# An antibody Fv against an XRE family transcriptional regulator

Target, an XRE family transcriptional regulator: MSIKAKTKGFIKIKGINLTSYATLKGTSKSNLHQKIIKDKIYLKDLVELCSEYNCRVSIIDNRTDKELVSYNEYDINPAMDPADKEQQ

Starting Fv, numbered sequentially along each chain: VH: EVQLVESGAEVKKPGASVKVSCKASGYTFTKYVMHWVRQAPGQRLEWMGWINPKSGETKYSQKFQDRVTITRDTSASTAYMELSSLRSEDTAIYYCARFLYRRSRRRRRPTADSLDYWGQGTLVTVSS VL: QSALTQPASVSGSPGQSITISCTGTSSDVVRFNYVSWFQQHPGKAPKLMLYDGSKRASGVSSRFSGSKSGNTASLTISGLQAEDEADYYCSSRRLLLQQVFGGGTKLTVL

Predicted structure:
């Protein structure tokens, strides 16, 4: 199963409206669809998509089944690094 | 004590521009994204955009992106929102609001974000 | 394009509980952990009451609680008091830090 097929599968499983998501991104549905079919969905794109639909991208150790690291939109958008204010 | 103090009320004619200021105190200005939200009389809150005061990076609502400019002066701990080509429907109270994000110690995802402190609001009246 | 639907008004008597709903559209899913609730008295700025769907902001009474069911987030106010009479807004934080607000609910305490 290809990367584009898995991406389309995720969109279908989550019931993602591509027009609505493209609007949030500030792009067109056509442009977004072209990225998918041309295999131009990179880690940043997947992290953004997952984050909007309450998912995260994780790296999991195959031996221990332990999540080593996960990514969300804050990891790719440094505008959101409030490291000094973790407790309120 | 965290405070956001906005500039005073303004009266403008259609076609003019307005620039509202928001002076922050009681926290490190450059560590928090600042949002701008407006509210026309009797209407819902409407998001306009945000600025990262450290980098100057901005994001604007699609509705306003052709007319809004958000800037800051880090030495004055002040954010600005300028709206051009004013129309009567731009009559509203304009708020600045601080964006708080708490990072989870568990590393799986952030625990929370919120607009935790708001300015008192700036009434902008656009009348012909 | 995205909107959050709230009832226009709700009412209750002192000491009762009331609930205000906040529902996403069929094309958009409410991300509960990015839902906030704001209280706004007439002539005043909004005040943050709940964030992360259900966490109370500093100094907010435990009478205010949040919950979800499906694509609906809810604010519940128990032990209703006269000073709770205000407008209430939900918000959902979206991609790229974008904010979407509900239409607001006027709470009347009878």
């Amino acid at each position: 199963m290809s990367i584009k097929a898995k991406t389309k599968g995720f969109i279908k499983i989550k019931g993602i409206n591509l027009t609505s998501y493209a609007t949030l991104k500030g792009t067109s549905k056509s442009n977004l669809h072209q990225k998918i079919i041309k295999d131009k969905i990179y880690l940043k794109d997947l992290v953004e998509l997952c984050s909007e639909y309450n998912c995260r991208v994780s790296i999991i150790d195959n031996r221990t089944d332990k999540e080593l690291v996960s990514y969300n939109e804050y990891d790719i958008n440094p505008a959101m690094d409030p490291a000094d204010k973790e407790q309120q | 004590e965290v405070q956001l103090v906005e500039s005073g009320a303004e009266v403008k004619k259609p076609g003019a521009s307005v620039k509202v200021s928001c002076k922050a105190s009681g926290y490190t200005f450059t560590k928090y994204v600042m949002h701008w939200v407006r509210q026309a009389p009797g209407q819902r809150l409407e998001w306009m955009g945000w600025i990262n005061p450290k980098s100057g990076e901005t994001k604007y609502s699609q509705k306003f992106q052709d007319r809004v400019t958000i800037t800051r002066d880090t030495s004055a701990s002040t954010a600005y929102m300028e709206l051009s080509s004013l129309r009567s429907e731009d009559t509203a109270i304009y708020y600045c609001a601080r964006f708080l994000y708490r990072r989870s110690r568990r590393r799986r995802r952030p625990t929370a974000d919120s607009l935790d402190y708001w300015g008192q609001g700036t009434l902008v009246t656009v009348s012909s | 394009q995205s909107a959050l639907t709230q009832p226009a008004s709700v009412s209750g008597s002192p000491g009762q509980s009331i609930t205000i709903s906040c529902t996403g559209t069929s094309s958009d899913v409410v991300r509960f952990n990015y839902v906030s609730w704001f209280q706004q008295h007439p002539g005043k700025a909004p005040k943050l009451m709940l964030y992360d769907g259900s966490k109370r902001a500093s100094g907010v009474s435990s009478r205010f609680s949040g919950s979800k069911s499906g694509n609906t987030a809810s604010l519940t106010i128990s032990g209703l008091q006269a000073e709770d009479e205000a407008d209430y807004y939900c918000s959902s934080r979206r991609l790229l830090l974008q904010q979407v607000f509900g239409g607001g609910t006027k709470l009347t305490v009878l």

All structures and outcomes here are computed predictions, and none was confirmed by experiment.

## CDR-L3 and its neighbours on the target's helices

The first mutant carried light-chain Arg94→Val. The arginine lay against target Leu24 and formed a salt bridge with target Glu52. The change was predicted to be damaging, and no reliable binding geometry emerged. Valine has neither the reach nor the charge to pair with the glutamate, a likely cause.

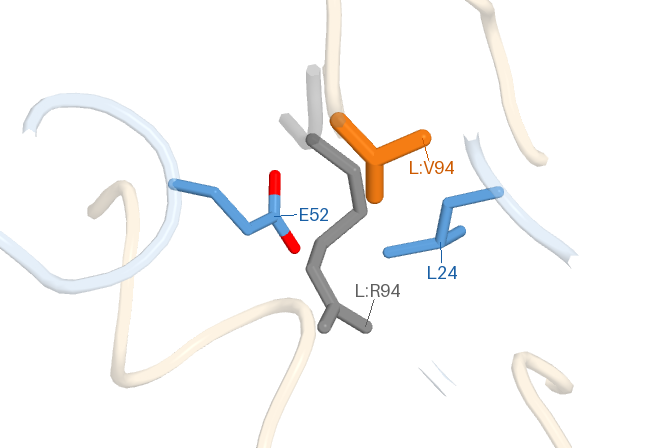
Light-chain Arg94→Val beside target Leu24 and Glu52, with the old side chain gray, the new one orange and target residues blue. Throughout, dashed lines are the polar contacts of just the one model drawn; the text follows the consensus of the predictions, so the two can differ.

Heavy-chain Arg107→Tyr / light-chain Leu95→Tyr came next. Arg107 made a backbone hydrogen bond to target Ser70, while Leu95 nestled among target Tyr21, Lys25 and Glu48, its backbone bonded to Glu52. The mutant scored below the current lead, still the starting design. Its placement was uncertain, and neither tyrosine could be blamed individually.

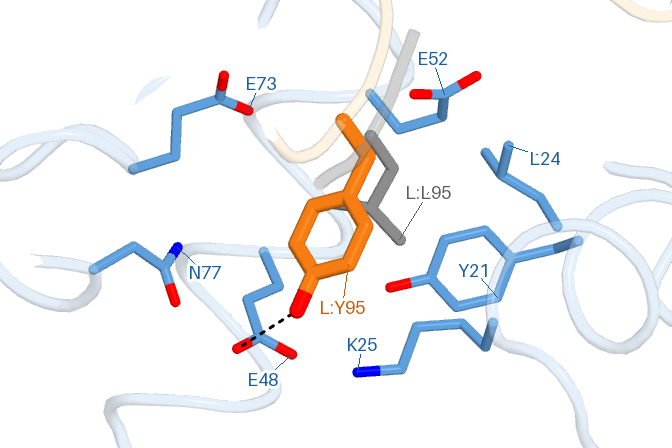
Light-chain Leu95→Tyr among target Tyr21, Lys25, Glu48 and Glu52.

Heavy-chain Glu57→Asp / light-chain Leu95→Asn altered the same leucine and a glutamate that only grazed target Asn77 and Ala79. The pair was expected to reduce affinity and gave no dependable complex. Asparagine is close to leucine in size but polar, so lost hydrophobic contact may have contributed.

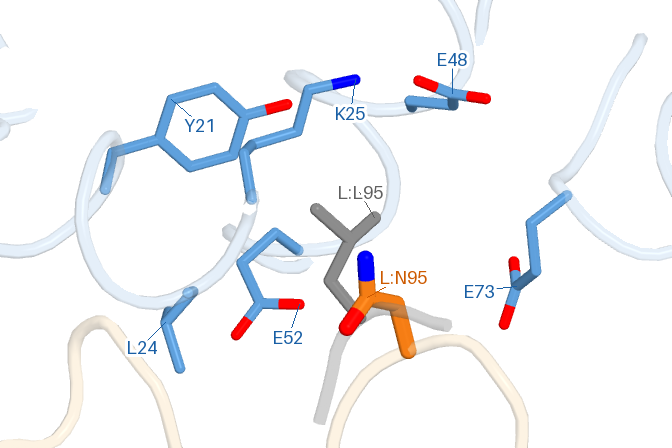
Light-chain Leu95→Asn with target Tyr21, Lys25, Glu48 and Glu52.

Heavy-chain Phe99→Val replaced a ring that rested on target Met80. It scored below the current lead, with the binding mode unresolved. Aromatic rings pack well against methionine, and valine was probably too short to substitute.

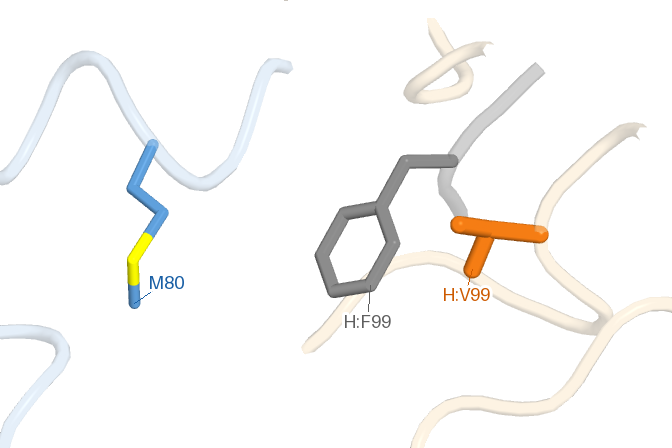
Heavy-chain Phe99→Val next to target Met80.

In heavy-chain Asn52→Ser / light-chain Leu97→His, the original residues touched target Ala79 and Met80, respectively. This combination was predicted to be damaging, and the Fv could not be placed with confidence. Either a shorter side chain at Ala79 or a more polar one at Met80 could have loosened this hydrophobic patch.

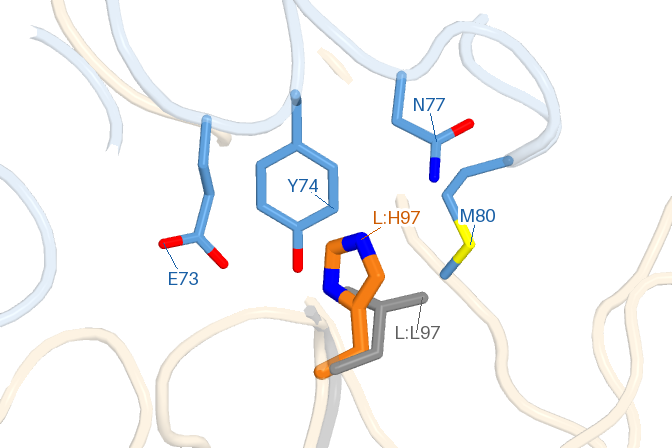
Light-chain Leu97→His near target Tyr74 and Met80.

Light-chain Leu95→Gln changed only the leucine seated among target Tyr21, Lys25 and Glu48. Predicted affinity fell, and no convincing arrangement was found. Although lysine and glutamate end in charges, their stems are hydrocarbon, so the site probably suited leucine better than an amide.

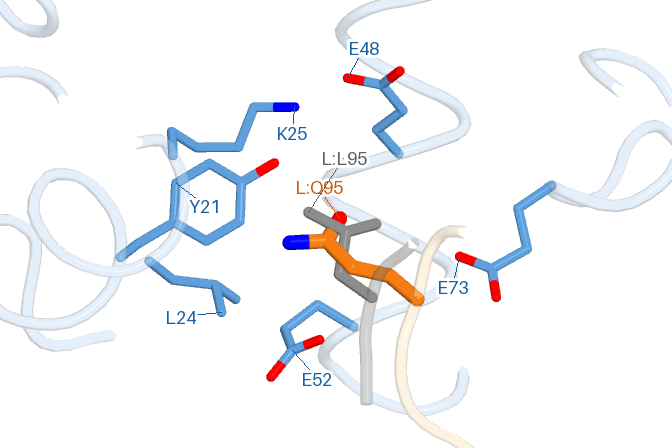
Light-chain Leu95→Gln amid target Tyr21, Lys25 and Glu48.

Light-chain Arg93→Pro replaced a residue that formed a salt bridge with target Glu73 and a hydrogen bond with Tyr74. The mutant scored below the current lead and had no trustworthy orientation. Proline can supply neither interaction and may also have distorted the loop.

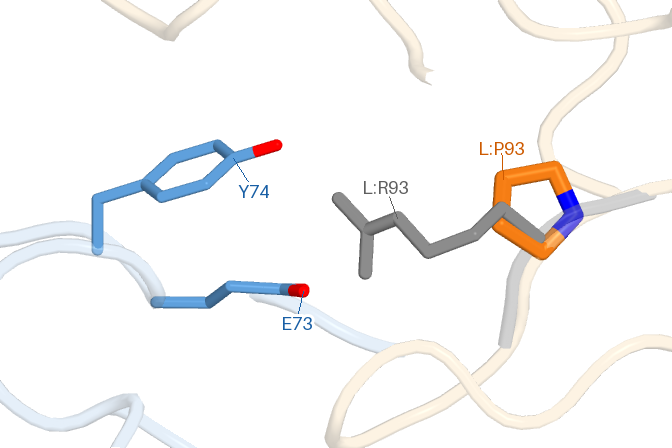
Light-chain Arg93→Pro beside target Glu73 and Tyr74.

Light-chain Leu95→Tyr was then tested alone at the site formed by target Tyr21, Lys25 and Glu48. It was expected to reduce affinity, and its docking remained uncertain. This change could therefore have accounted for the earlier double-tyrosine result. Together with the amide mutants, it suggested a site favoring a compact, nonpolar side chain.

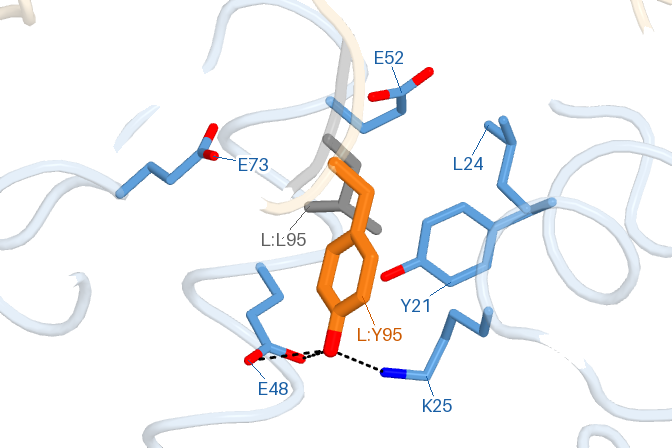
Light-chain Leu95→Tyr with target Tyr21, Leu24, Lys25 and Glu48.

## The light-chain loops and nearby heavy-chain contacts

Light-chain Arg31→Asn altered a CDR-L1 residue that lay along target Glu52, formed a salt bridge with it and hydrogen-bonded to the backbone of Ser51 and Glu52. The change was predicted to be advantageous, and the mutant became the current lead.

Asn31 settled against target Asn54 as the Fv shifted. Heavy-chain Val33 and Asn52 gained packing on target Pro82, and heavy-chain Glu57 on Ala79. Heavy-chain Tyr101 left target Met80 and Pro82, and light-chain Arg93 lost its bond to Tyr74. The shorter residue may have allowed a better overall fit, worth more than the salt bridge.

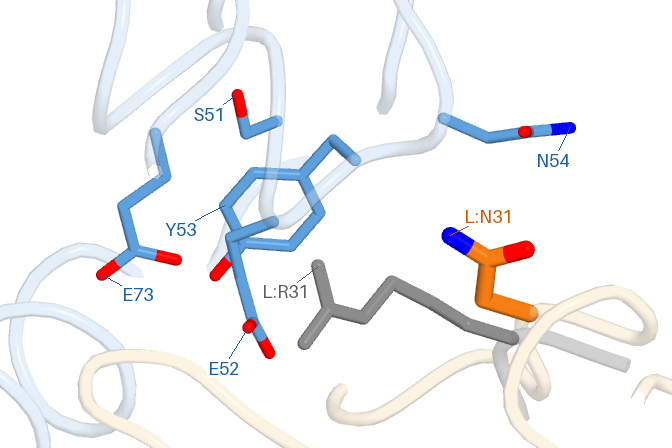
Light-chain Arg31→Asn near target Ser51, Glu52 and Asn54.

Heavy-chain Arg109→Lys / light-chain Arg93→Glu changed an arginine close to the like-charged target Arg56 and another paired with target Glu73. The mutant scored far below the current lead and yielded no credible complex. Lysine preserved the first charge, whereas glutamate would have faced another acid, making the reversal the likelier, though unisolated, cause.

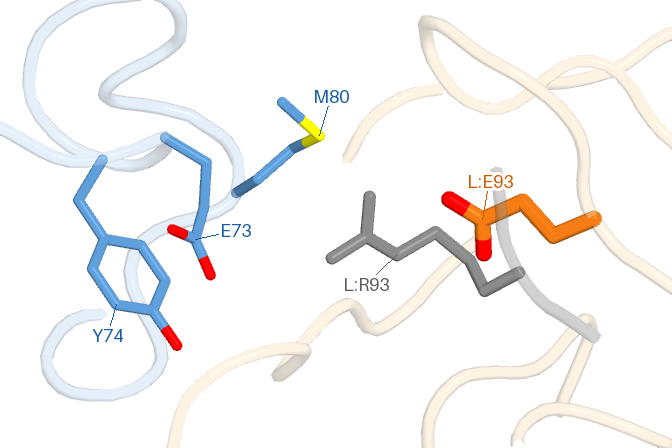
Light-chain Arg93→Glu with target Glu73, Tyr74 and Met80.

In heavy-chain Thr30→Gly / light-chain Leu97→Arg, the threonine had only brushed target Pro82, while the leucine packed against Tyr74 and Met80. The pair was predicted to be severely damaging, leaving the binding geometry undefined. A charge in that hydrophobic patch was a plausible cause, consistent with the histidine mutant, although both included a second change.

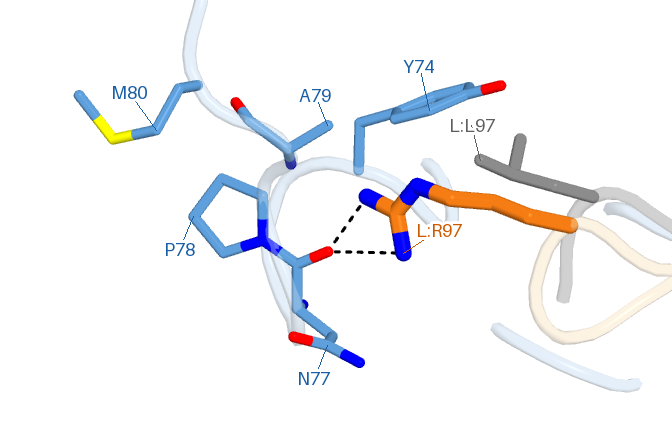
Light-chain Leu97→Arg near target Tyr74, Ala79 and Met80.

Light-chain Asp28→Ser / Leu96→Phe replaced an aspartate at the edge of target Ser20 and a leucine whose backbone bonded to target Glu73. The mutant was expected to enhance affinity greatly and took over as the current lead.

Ser28 made no lasting contact, and light-chain Leu95 lost packing on target Leu24, but Phe96 lay against target Lys25 and Glu48. The broad ring may have covered their hydrocarbon stems. Removing an acid near an acid-rich target could also have helped, and the two effects were not separated.

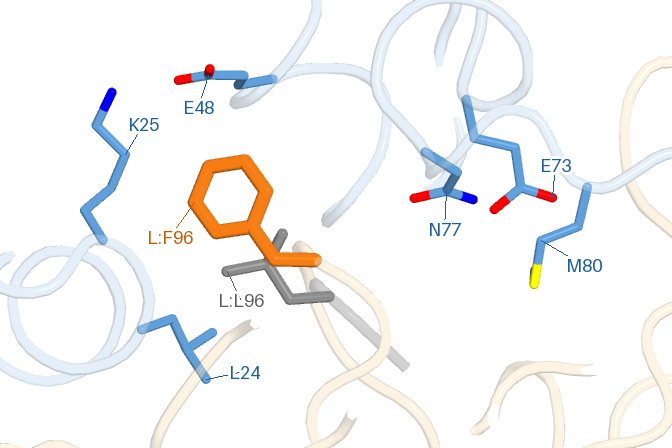
Light-chain Leu96→Phe among target Lys25, Glu48 and Glu73.

## The heavy-chain loops from target Tyr74 to Pro82

Heavy-chain Tyr101→Thr / Asp113→Glu changed a tyrosine resting on target Tyr74 and an aspartate that by now had no steady partner. It scored above the current lead and replaced it.

Both new residues packed against target Tyr74 and hydrogen-bonded to it, and Thr101 also touched Asp81. Heavy-chain Arg109 traded a bond to target Asn54 for one to Ser70 and a salt bridge with Glu67, while approaching Arg56. Light-chain Arg94 lost packing on target Glu52. The smaller threonine and longer glutamate probably fitted around Tyr74 together, so the credit belonged to the pair.

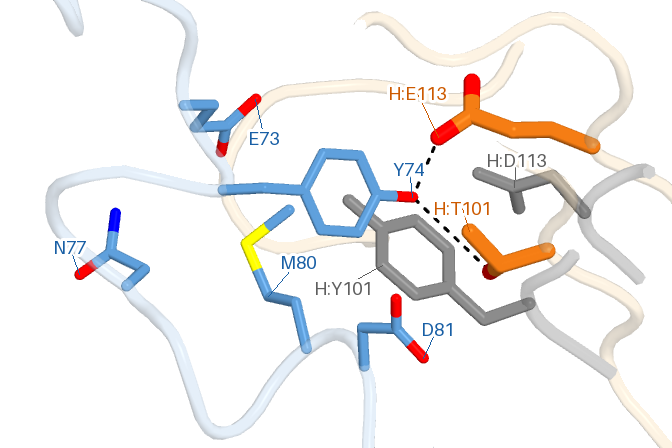
Heavy-chain Tyr101→Thr / Asp113→Glu around target Tyr74 and Asp81.

Heavy-chain Glu57→Met / Glu113→Trp replaced glutamates in contact with target Ala79 and Tyr74, respectively. A large drop in affinity was predicted. Met57 reached target Ala79 and Met80, but Trp113 found no stable partner. The Fv shifted, bringing heavy-chain Ser55 onto Ala79 while heavy-chain Trp50 and Asn52 left it and Val33 left Met80. The added hydrophobic contact apparently could not offset these losses.

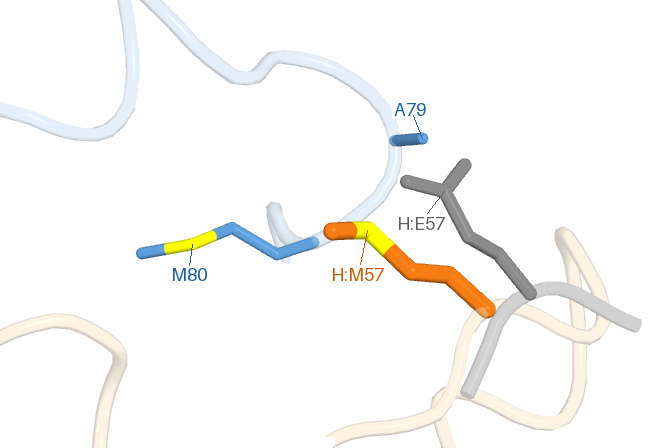
Heavy-chain Glu57→Met beside target Ala79 and Met80.

Heavy-chain Phe99→Val was revisited in this background, where the ring only skimmed target Tyr74. The mutant scored below the current lead. Val99 made no steady contact, and heavy-chain Thr101, Arg108 and Arg109 lost their bonds to target Tyr74, Asn72 and Glu67, respectively. Both tests were consistent with the ring supporting the shape of CDR-H3.

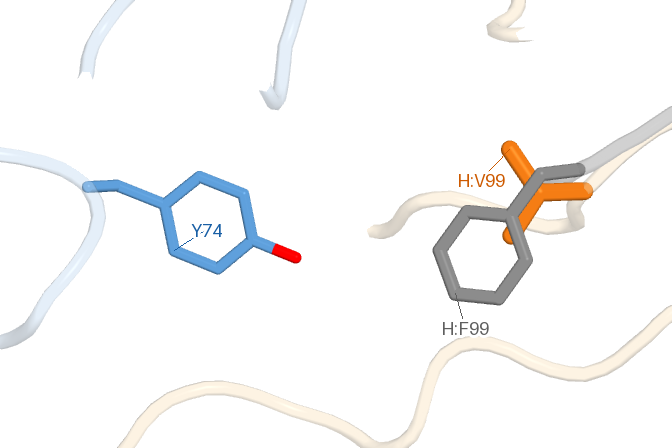
Heavy-chain Phe99→Val near target Tyr74.

In heavy-chain Lys54→Arg / light-chain Gln98→Phe, the lysine had made glancing contact with target Pro82, and the glutamine had bonded to the backbone of target Leu24. The pair was predicted to be damaging.

Arg54 bonded to the Pro82 backbone and packed against Pro82 and Gln88, while Phe98 could only rest on Leu24. Heavy-chain Val33 and Asn52 lost packing on target Met80 and Ala79, and light-chain Tyr34 lost its bond to target Ser51. Gains at the rim seemingly counted for less than these established contacts.

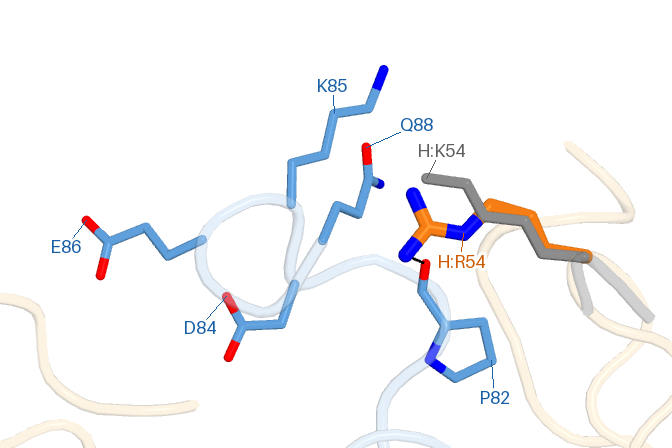
Heavy-chain Lys54→Arg with target Pro82 and Gln88.

## CDR-H3 and the flanking light-chain contacts

Heavy-chain Glu113→Arg / light-chain Phe96→His changed the glutamate bonded to target Tyr74 and the ring that now lay on target Glu48 and Asn77, its backbone bonded to Glu73. The mutant scored far below the current lead.

Arg113 had no persistent contact, and His96 made only a hydrogen bond to Glu48. Heavy-chain Arg109 lost target Glu67 and Ser70, and light-chain Leu95 lost Glu73. As with tryptophan, position 113 no longer held Tyr74, though the lost ring packing could have mattered as much.

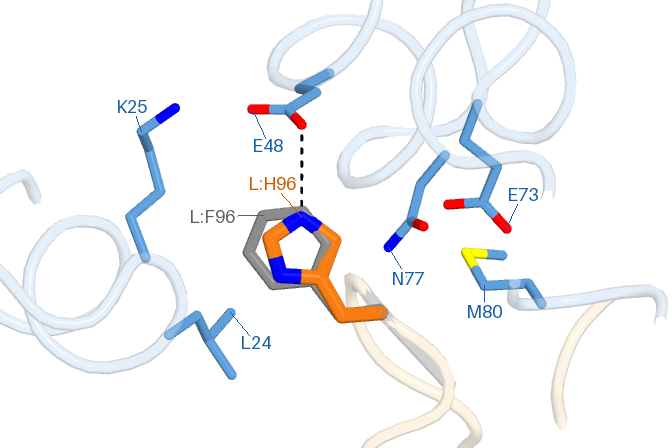
Light-chain Phe96→His among target Glu48, Glu73 and Asn77.

Heavy-chain Arg108→Pro / light-chain Asn31→Ser replaced an arginine bonded through its backbone to target Asn72 and an asparagine resting on target Asn54. The pair was predicted to be tolerated, with essentially unchanged affinity, and the current lead was kept.

Pro108 preserved the backbone bond and packed on target Arg56, while Ser31 scarcely reached Asn54. Heavy-chain Thr101 lost its bond to target Tyr74, and heavy-chain Arg109 lost both attraction to Glu67 and repulsion from Arg56. Gains and losses may have cancelled.

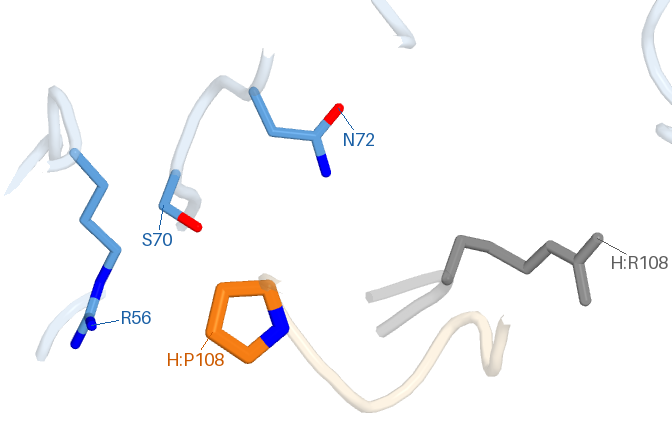
Heavy-chain Arg108→Pro near target Arg56, Ser70 and Asn72, with the old binder laid onto the new pose.

## The complete interface

The best design combined light-chain Asp28→Ser / Arg31→Asn / Leu96→Phe with heavy-chain Tyr101→Thr / Asp113→Glu. It scored far above the starting design, and its interface was predicted with confidence.

Final Fv: VH: EVQLVESGAEVKKPGASVKVSCKASGYTFTKYVMHWVRQAPGQRLEWMGWINPKSGETKYSQKFQDRVTITRDTSASTAYMELSSLRSEDTAIYYCARFLTRRSRRRRRPTAESLDYWGQGTLVTVSS VL: QSALTQPASVSGSPGQSITISCTGTSSSVVNFNYVSWFQQHPGKAPKLMLYDGSKRASGVSSRFSGSKSGNTASLTISGLQAEDEADYYCSSRRLFLQQVFGGGTKLTVL

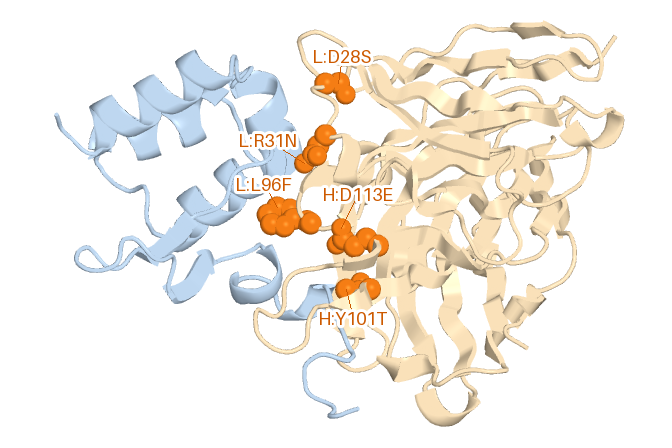
The whole final complex, with the target pale blue, the binder pale orange and side chains that differ from the start shown as orange spheres.

For this target, the predictions favored a CDR-L3 that matched both charge and shape. Light-chain Arg93 and Arg94 paired with target Glu73 and Glu52, compact Leu95 sat among Tyr21, Leu24 and Lys25, and aromatic Phe96 covered Glu48 and Asn77. Light-chain Leu97 supplied a nonpolar partner for target Met80, Gln98 bonded to the Leu24 backbone, and position 31 did better with a small polar residue than with arginine.

On the heavy chain, the predictions favored Thr101 and Glu113 as hydrogen-bonding partners for target Tyr74, an aromatic ring at 99, and close packing of Val33, Trp50 and Asn52 on the target's Ala79–Pro82 stretch. They argued against removing the CDR-L3 positive charges or putting amides or tyrosine at light-chain 95. Less certainly, because those changes came in pairs, they disfavored histidine or arginine at light-chain 97, histidine at light-chain 96, and bulky or positive residues at heavy-chain 113.